# Nanobody designs against a Halomonas thioesterase-domain protein

The target is a putative thioesterase domain-containing protein from Halomonas.

Target sequence: MVGALGITHMAREGDSLTWQLVLAPSLNDKGTGFGGALTAQTTLLGWCWVTLWLRERGLARDVVVAESRQRFHAPVTGDYRLICTPQDPQGPDALAERLRERGKGRIALDQSLYCGDTLCLRATGSYAVLPEA

Starting nanobody, numbered sequentially along the chain: QVQLQESGGGLVQAGGSLRVSCAASGRTSRFNAMAWFRQAPGKEREFLAAMFLEVIAFYGDSVRGRFTISRDYAKNSVDLQLDGLRPEDTAVYYCAADGGSVDVISADGFGYWGQGTQVTVSS

Co-folded model of the target and the binder:
Amino acid sequence: MVGALGITHMAREGDSLTWQLVLAPSLNDKGTGFGGALTAQTTLLGWCWVTLWLRERGLARDVVVAESRQRFHAPVTGDYRLICTPQDPQGPDALAERLRERGKGRIALDQSLYCGDTLCLRATGSYAVLPEA
Amino acid sequence: QVQLQESGGGLVQAGGSLRVSCAASGRTSRFNAMAWFRQAPGKEREFLAAMFLEVIAFYGDSVRGRFTISRDYAKNSVDLQLDGLRPEDTAVYYCAADGGSVDVISADGFGYWGQGTQVTVSS
Repeated sequence: MVGALGITHMAREGDSLTWQLVLAPSLNDKGTGFGGALTAQTTLLGWCWVTLWLRERGLARDVVVAESRQRFHAPVTGDYRLICTPQDPQGPDALAERLRERGKGRIALDQSLYCGDTLCLRATGSYAVLPEA
Repeated sequence: QVQLQESGGGLVQAGGSLRVSCAASGRTSRFNAMAWFRQAPGKEREFLAAMFLEVIAFYGDSVRGRFTISRDYAKNSVDLQLDGLRPEDTAVYYCAADGGSVDVISADGFGYWGQGTQVTVSS
């Protein structure tokens, strides 16, 4: 069920895309966020970031996650927010140039998960824009 | 040239279910979101649910757990399953599609609207 994620709000500011989420759909049996669900949310947000970026430019390309890595720093004990930002501020411009030159490209994105002021999870990923068929 | 058409409304008893469907026609880029709103007489239009980027569902607080949004990829349509219906769910149900905004829960973020389909729930 797509609605199981608990996203209550989405906002874009500059190069960042932010979700606000309720914890309940992602609870483990100890009353904190289940790591597998949180991991999936980081990669999905990265995918959304690239897909929206492409659509703003009139492009409808397939996007895949080529690589991802997560580091957990603290348990998620309440509702949280997840923020996706380009790892390199120049990354989006470089992707645009590569798409013009080669018809494909990659971008590295970071995600940070906060519960209140606490950084609970950091993630990074490489997202590939596939060439047209 | 985009056209949205709702179907599936009607009369149903309290506790019953309906499925409303929204078909989109016209040759367009994919919408970022397709959504369902409703409007009862004398009330403001209320956000019910949205399907964002074909995969992510958002739900309004009043319908969470009772209504389910889903997509039919073959028909480029978005359906809303209405379960546990109550008389206060009586309204005209509207389909909407965005014009490029990421604001998927505000009516102002949607540039395309259907005619609406009446749902009436008897007590």

Every structure and binding outcome here is predicted by computation, and none is measured.

## The CDR loops and the helix around target Arg55

When Asn32 to Glu is applied in CDR1, predicted binding should weaken sharply. Asn32 hydrogen-bonds to target Arg55, so an acid looks like a natural partner, but the design cannot be placed reliably on the target. A charge may sit poorly so near target Leu52 and Glu56, though there are no contacts to confirm that. The starting nanobody remains the parent, the best design so far.

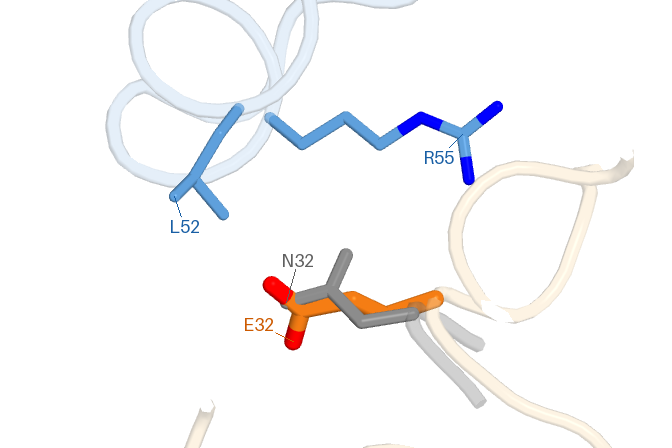
Asn32 to Glu near target Leu52 and Arg55, with the old side chain gray, the new one orange and target residues blue. Throughout, dashed lines are the polar contacts of just the one model drawn; the text goes by what most predictions agree on, which may be fewer bonds.

With Val55 to Met in CDR2 and Val104 to Thr in CDR3, predicted binding is stronger than the parent's. Val55 only grazes target Val2 and Trp47, whereas the longer methionine lies against Trp47. Val104 has no consistent partner, while threonine hydrogen-bonds to the backbone of target Met10. Binder Phe31 loses a backbone hydrogen bond to target Arg55, but Asn32 now meets target Leu52. Either replacement could supply the gain, and both carry forward.

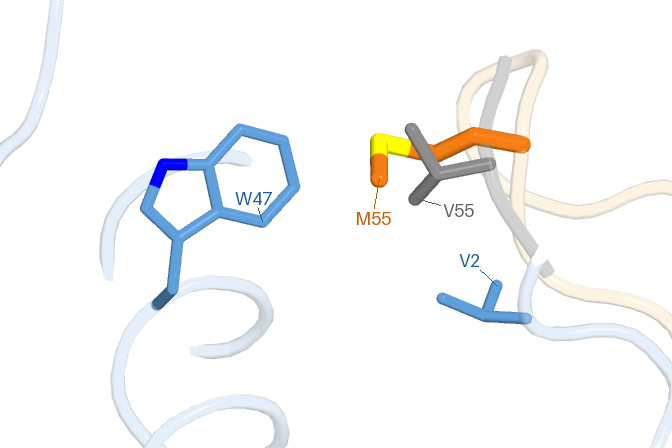
Val55 to Met, with target Val2 and Trp47.

Next, Asn32 to Gly with Phe58 to Trp in CDR2 is predicted to underperform the parent. Glycine has no side chain to rest on target Leu52. Phe58 spans target Ile7, His9, Met10 and Trp19, while tryptophan keeps only Met10, perhaps because its larger ring fits badly. Both positions lose contact, so neither can be singled out.

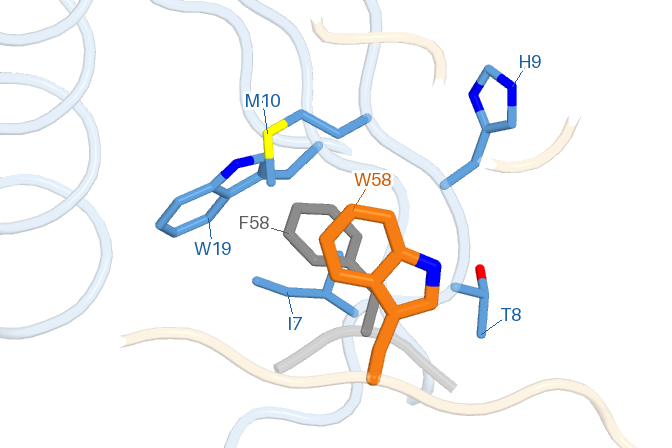
Phe58 to Trp, with target Ile7, His9, Met10 and Trp19.

Per the model, Asn32 to Leu on its own probably lowers affinity a great deal. Leucine keeps the contact with target Leu52 and adds Arg55, so the contacts do not explain the drop. The parent keeps Asn32.

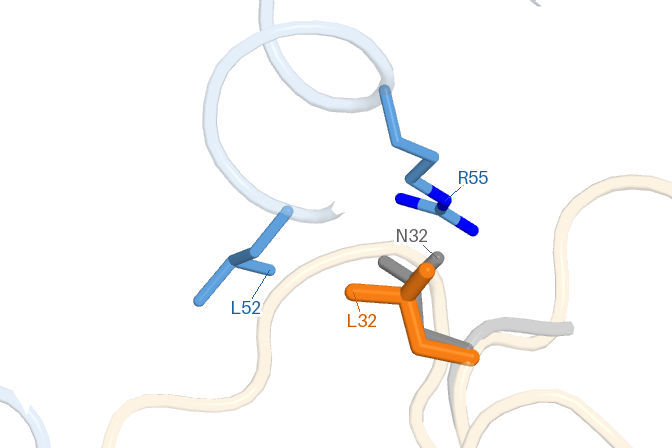
Asn32 to Leu, with target Leu52 and Arg55.

The Phe31 to Pro variant is a stronger predicted binder than the parent. Both residues merely brush target Arg55, so direct contact offers no explanation. Proline restricts the backbone and may help hold CDR1 in a useful shape. This design becomes the parent.

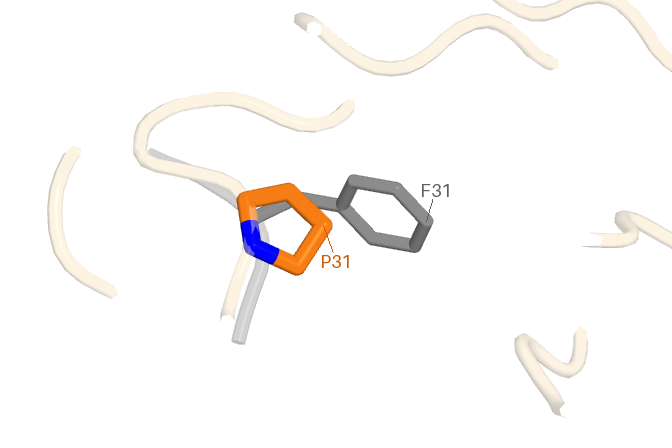
Phe31 to Pro, with no target residue close enough to be drawn.

## The surface between target Met10 and Leu52

The short version for Pro31 to Leu, Phe52 to Ala and Val102 to Phe: binding is likely much worse. Leu31 stays as peripheral as proline. In CDR2, Phe52 bridges target Met10, Cys48 and Leu52, whereas alanine hardly reaches Met10. In CDR3, Phe102 keeps valine's contact with target Leu52 and adds Met10, but binder Ile56 loses target Trp19 and Leu44. A gap left by alanine is one plausible cause among these changes.

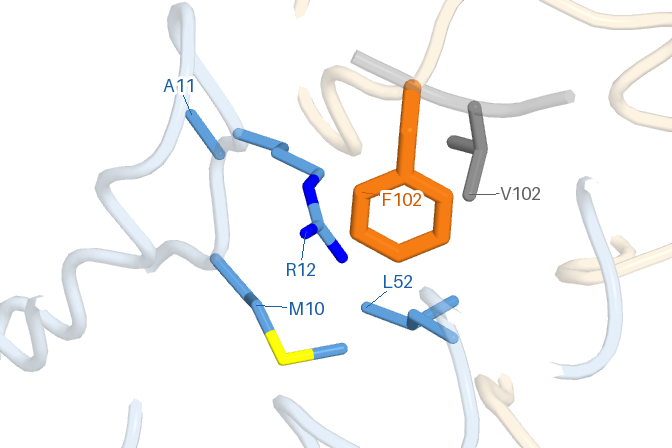
Val102 to Phe, with target Met10, Ala11, Arg12 and Leu52.

When Asn32 to Leu is applied together with Ser101 to Val in CDR3, predicted binding should fall a long way. Leu32 again touches target Leu52 and Arg55, and valine, like serine, only skims target Arg12 and Glu56. Binder Phe52 loses target Cys48, and Val102 loses its backbone hydrogen bond to target Arg12. Val101 evidently does not offset the penalty already seen with Leu32.

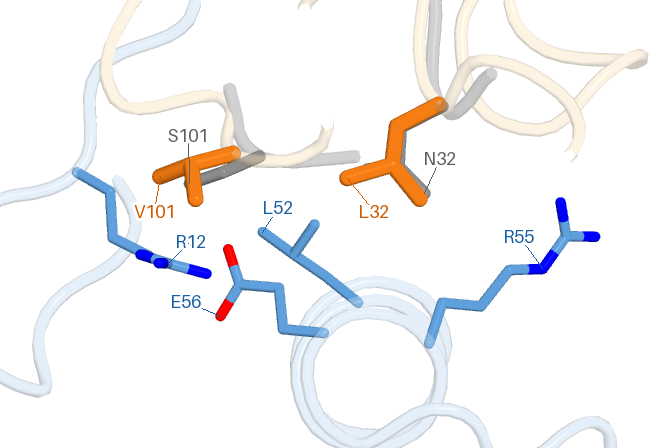
Asn32 to Leu and Ser101 to Val, with target Arg12, Leu52, Arg55 and Glu56.

With Asn32 to Leu, Phe52 to Leu and Phe58 to Leu in place, predicted binding is stronger than the parent's. Leu32 now reaches target Glu56 as well as Leu52 and Arg55. Binder Leu52 keeps only target Met10, and Leu58 holds target Ile7, His9 and Met10 but gives up Trp19. Meanwhile, binder Leu53 gains target Trp47 and Leu52.

Leu32 is costly with both phenylalanines present, so its effect depends on its surroundings. My inference is that trimming the rings, particularly at position 52, lets Leu32 and Leu53 settle against the helix. All three replacements enter the parent.

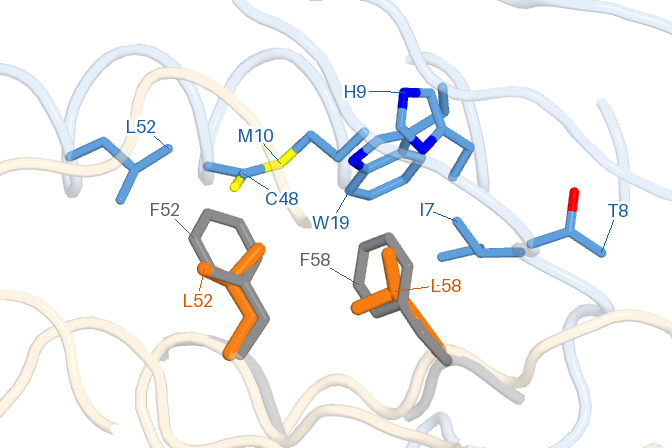
Phe58 to Leu and Phe52 to Leu, with target Ile7, His9, Met10, Trp19, Cys48 and Leu52.

Combining Leu32 to Phe, Glu54 to Phe and Ile105 to Thr gives a design predicted to trail the parent. Phe32 gains target Cys48 and Thr51 and drops Glu56, while binder Leu53 loses target Trp47, Cys48 and Thr51, as though the ring displaces it. In CDR2, Phe54 trades a salt bridge with target Arg55 for contact with Trp47. In CDR3, Thr105 touches target His9 but loses isoleucine's backbone and side-chain hold on Met10. Any of these could contribute.

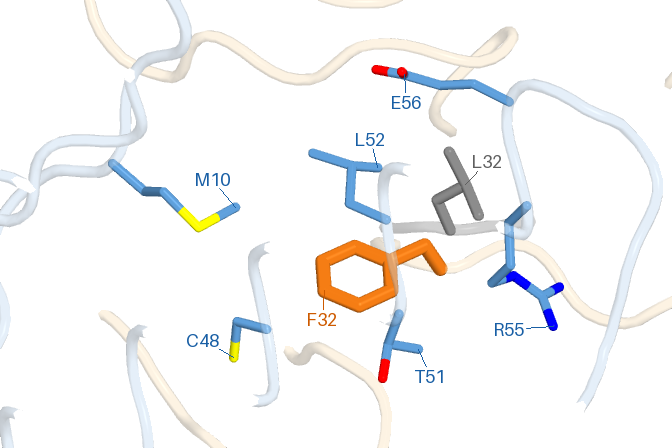
Leu32 to Phe, with target Cys48, Thr51, Leu52, Arg55 and Glu56.

## CDR2 across the target's strand and helix

Per the model, binder Leu52 to Thr probably causes a large loss of affinity. Leucine rests against target Met10, and with threonine no dependable binding arrangement emerges. A shorter, more polar side chain presumably covers this greasy patch poorly.

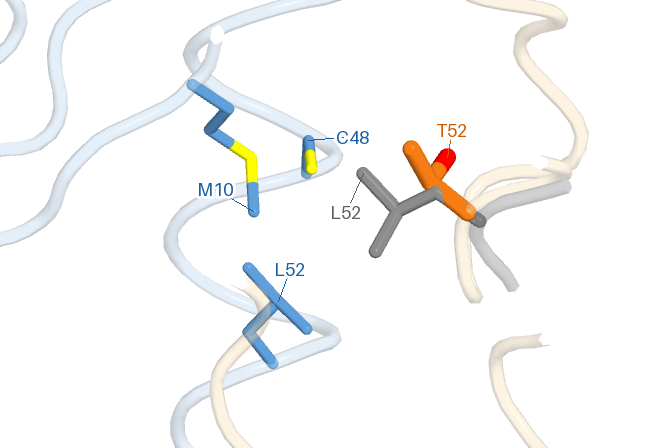
Leu52 to Thr laid onto the parent's pose, with target Met10, Cys48 and Leu52.

The Leu52 to Lys variant of the binder is also predicted to be far weaker than the parent. Lysine makes only marginal contact with target Met10. Binder Leu32 loses target Leu52 and Glu56, and Leu53 loses target Trp47 while picking up Met10. Lysine has ample length, so the likely problem is its charge in a nonpolar site.

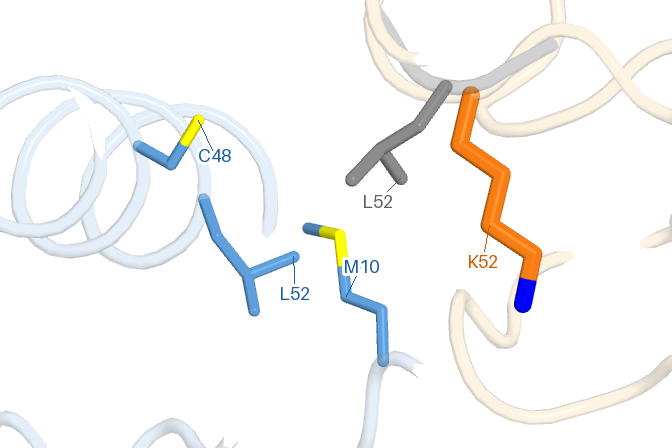
Leu52 to Lys, with target Met10, Cys48 and Leu52.

The short version for Leu53 to Tyr with Thr104 to Val: likely much worse binding. Leu53 nestles among target Trp47, Cys48, Thr51, Leu52 and Arg55. Tyrosine keeps Cys48 and Leu52 but turns toward Met10 and Trp19, hydrogen-bonding to the latter. Val104 meets target Met10 and pairs with the Thr8 backbone, where threonine is only loosely engaged in this parent. The whole binder shifts, costing Glu54 its salt bridge and Leu32 its contacts with target Arg55 and Glu56. Tyrosine's bulk is a plausible cause, though it is not isolated.

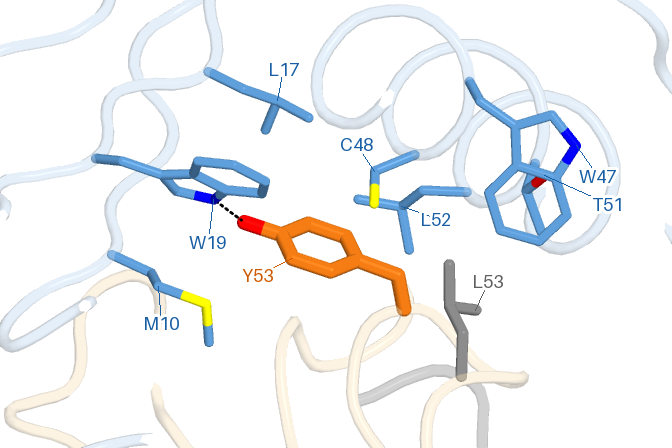
Leu53 to Tyr, with target Met10, Trp19, Trp47, Cys48, Thr51 and Leu52.

When Leu58 to Ile is applied, predicted binding should stay about the same. Isoleucine keeps target Ile7 and exchanges His9 and Met10 for Thr8. This stretch of target seems to accept either branched shape, and the parent retains leucine.

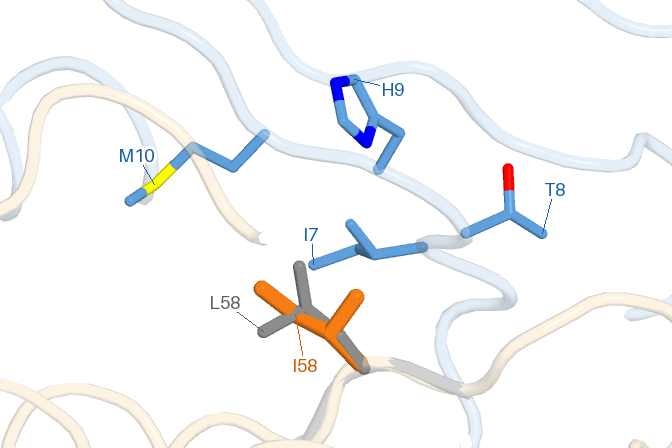
Leu58 to Ile, with target Ile7, Thr8, His9 and Met10.

With Pro31 to Gly and Leu52 to Phe in the binder, predicted binding is much weaker than the parent's. Gly31 stays at the fringe but may loosen CDR1. Phe52 adds target Leu52 to its Met10 contact, yet binder Leu32, Leu53 and Ile56 lose target Glu56, Trp47 and Trp19, respectively. This fits the idea that Phe52 and Leu32 are poor companions, although glycine may share the blame.

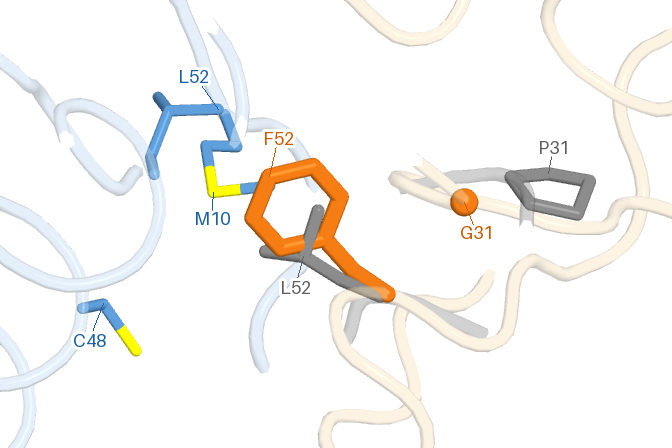
Leu52 to Phe and Pro31 to Gly, with target Met10, Cys48 and Leu52.

## The flanks at target Glu56 and Ile7

Taken alone, Leu32 to Phe is predicted to underperform the parent. Both side chains touch target Leu52, Arg55 and Glu56, so the contacts do not reveal why. The rigid ring may simply fit less comfortably.

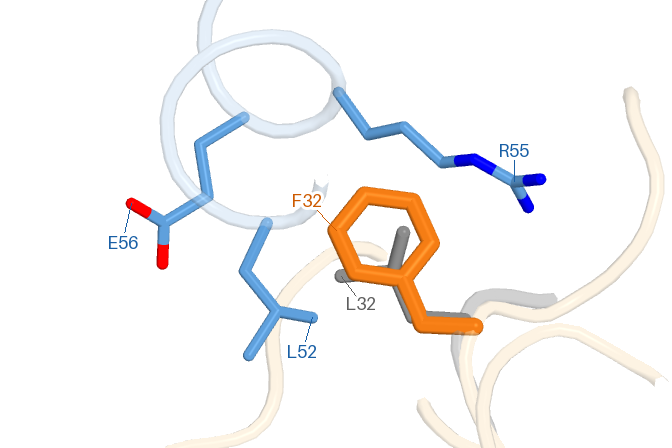
Leu32 to Phe, with target Leu52, Arg55 and Glu56.

Per the model, Leu32 to Tyr, Leu53 to Ile and Asp103 to Arg together probably lower affinity greatly. Tyr32 keeps leucine's partners and adds hydrogen bonds to the backbone of target Arg55 and Glu56. Ile53 keeps the same helix contacts, and Arg103 preserves the backbone pairing with target Arg12. Nothing visibly breaks, so the cause is uncertain. Candidates include ring bulk at 32, altered branching at 53 and a positive charge near target Arg12.

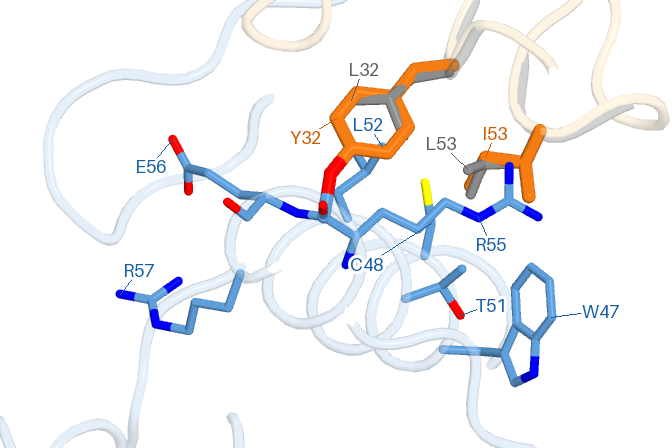
Leu53 to Ile and Leu32 to Tyr, with target Trp47, Cys48, Thr51, Leu52, Arg55 and Glu56.

The Tyr59 to His variant is essentially no different from the parent in predicted binding. This CDR2 position hydrogen-bonds to target Ile7 backbone to backbone, which histidine does equally well. Tyr59 stays.

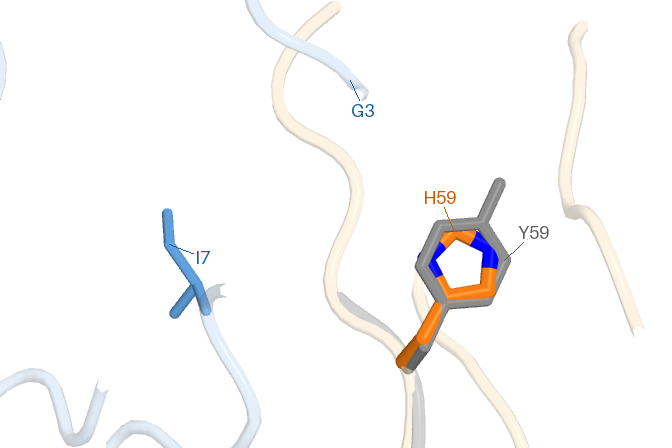
Tyr59 to His, with target Gly3 and Ile7.

## What the target wants

The best design carries Phe31 to Pro, Asn32 to Leu, Phe52 to Leu, Val55 to Met, Phe58 to Leu and Val104 to Thr. Its interface is confidently modelled, and it is predicted to bind far better than the starting nanobody.

Final sequence: QVQLQESGGGLVQAGGSLRVSCAASGRTSRPLAMAWFRQAPGKEREFLAAMLLEMIALYGDSVRGRFTISRDYAKNSVDLQLDGLRPEDTAVYYCAADGGSVDTISADGFGYWGQGTQVTVSS

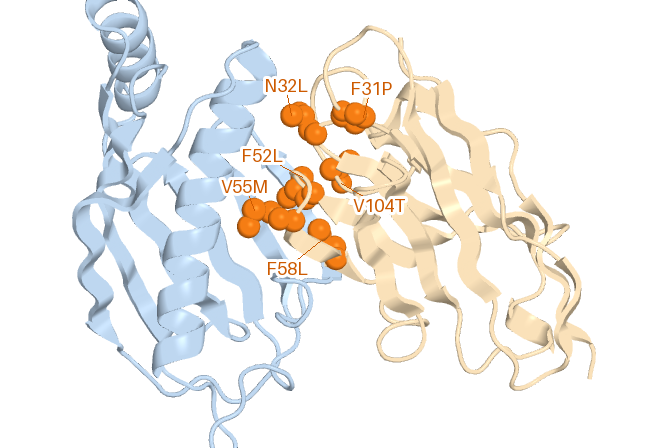
The final complex, with the target pale blue, the binder pale orange and side chains that differ from the start as orange spheres.

The predictions favor medium-sized, nonpolar side chains that fit together. On the helix, binder Leu53 covers the face from target Trp47 to Arg55, with Leu32 beside it, Met55 against target Trp47 and Ile56 against target Trp19, Leu44 and Cys48. Binder Glu54 supplies a salt bridge to target Arg55, though its worth is never tested alone. Proline is favored at binder position 31 despite making little contact.

On the strand side, the predictions favor leucine at binder position 52 over target Met10, and leucine or isoleucine at 58. Binder Tyr59, Asp103 and Ile105 pair with the backbone of target Ile7, Arg12 and Met10, respectively, and position 59 also accepts histidine.

The predictions argue against small, polar or charged residues at binder position 52, glutamate or aromatic rings at 32, and Leu32 with both Phe52 and Phe58 still present. Designs that alter Leu53 also fare badly, though always alongside other replacements. Extra contacts at one position are a poor guide here, so judge each side chain together with its neighbours.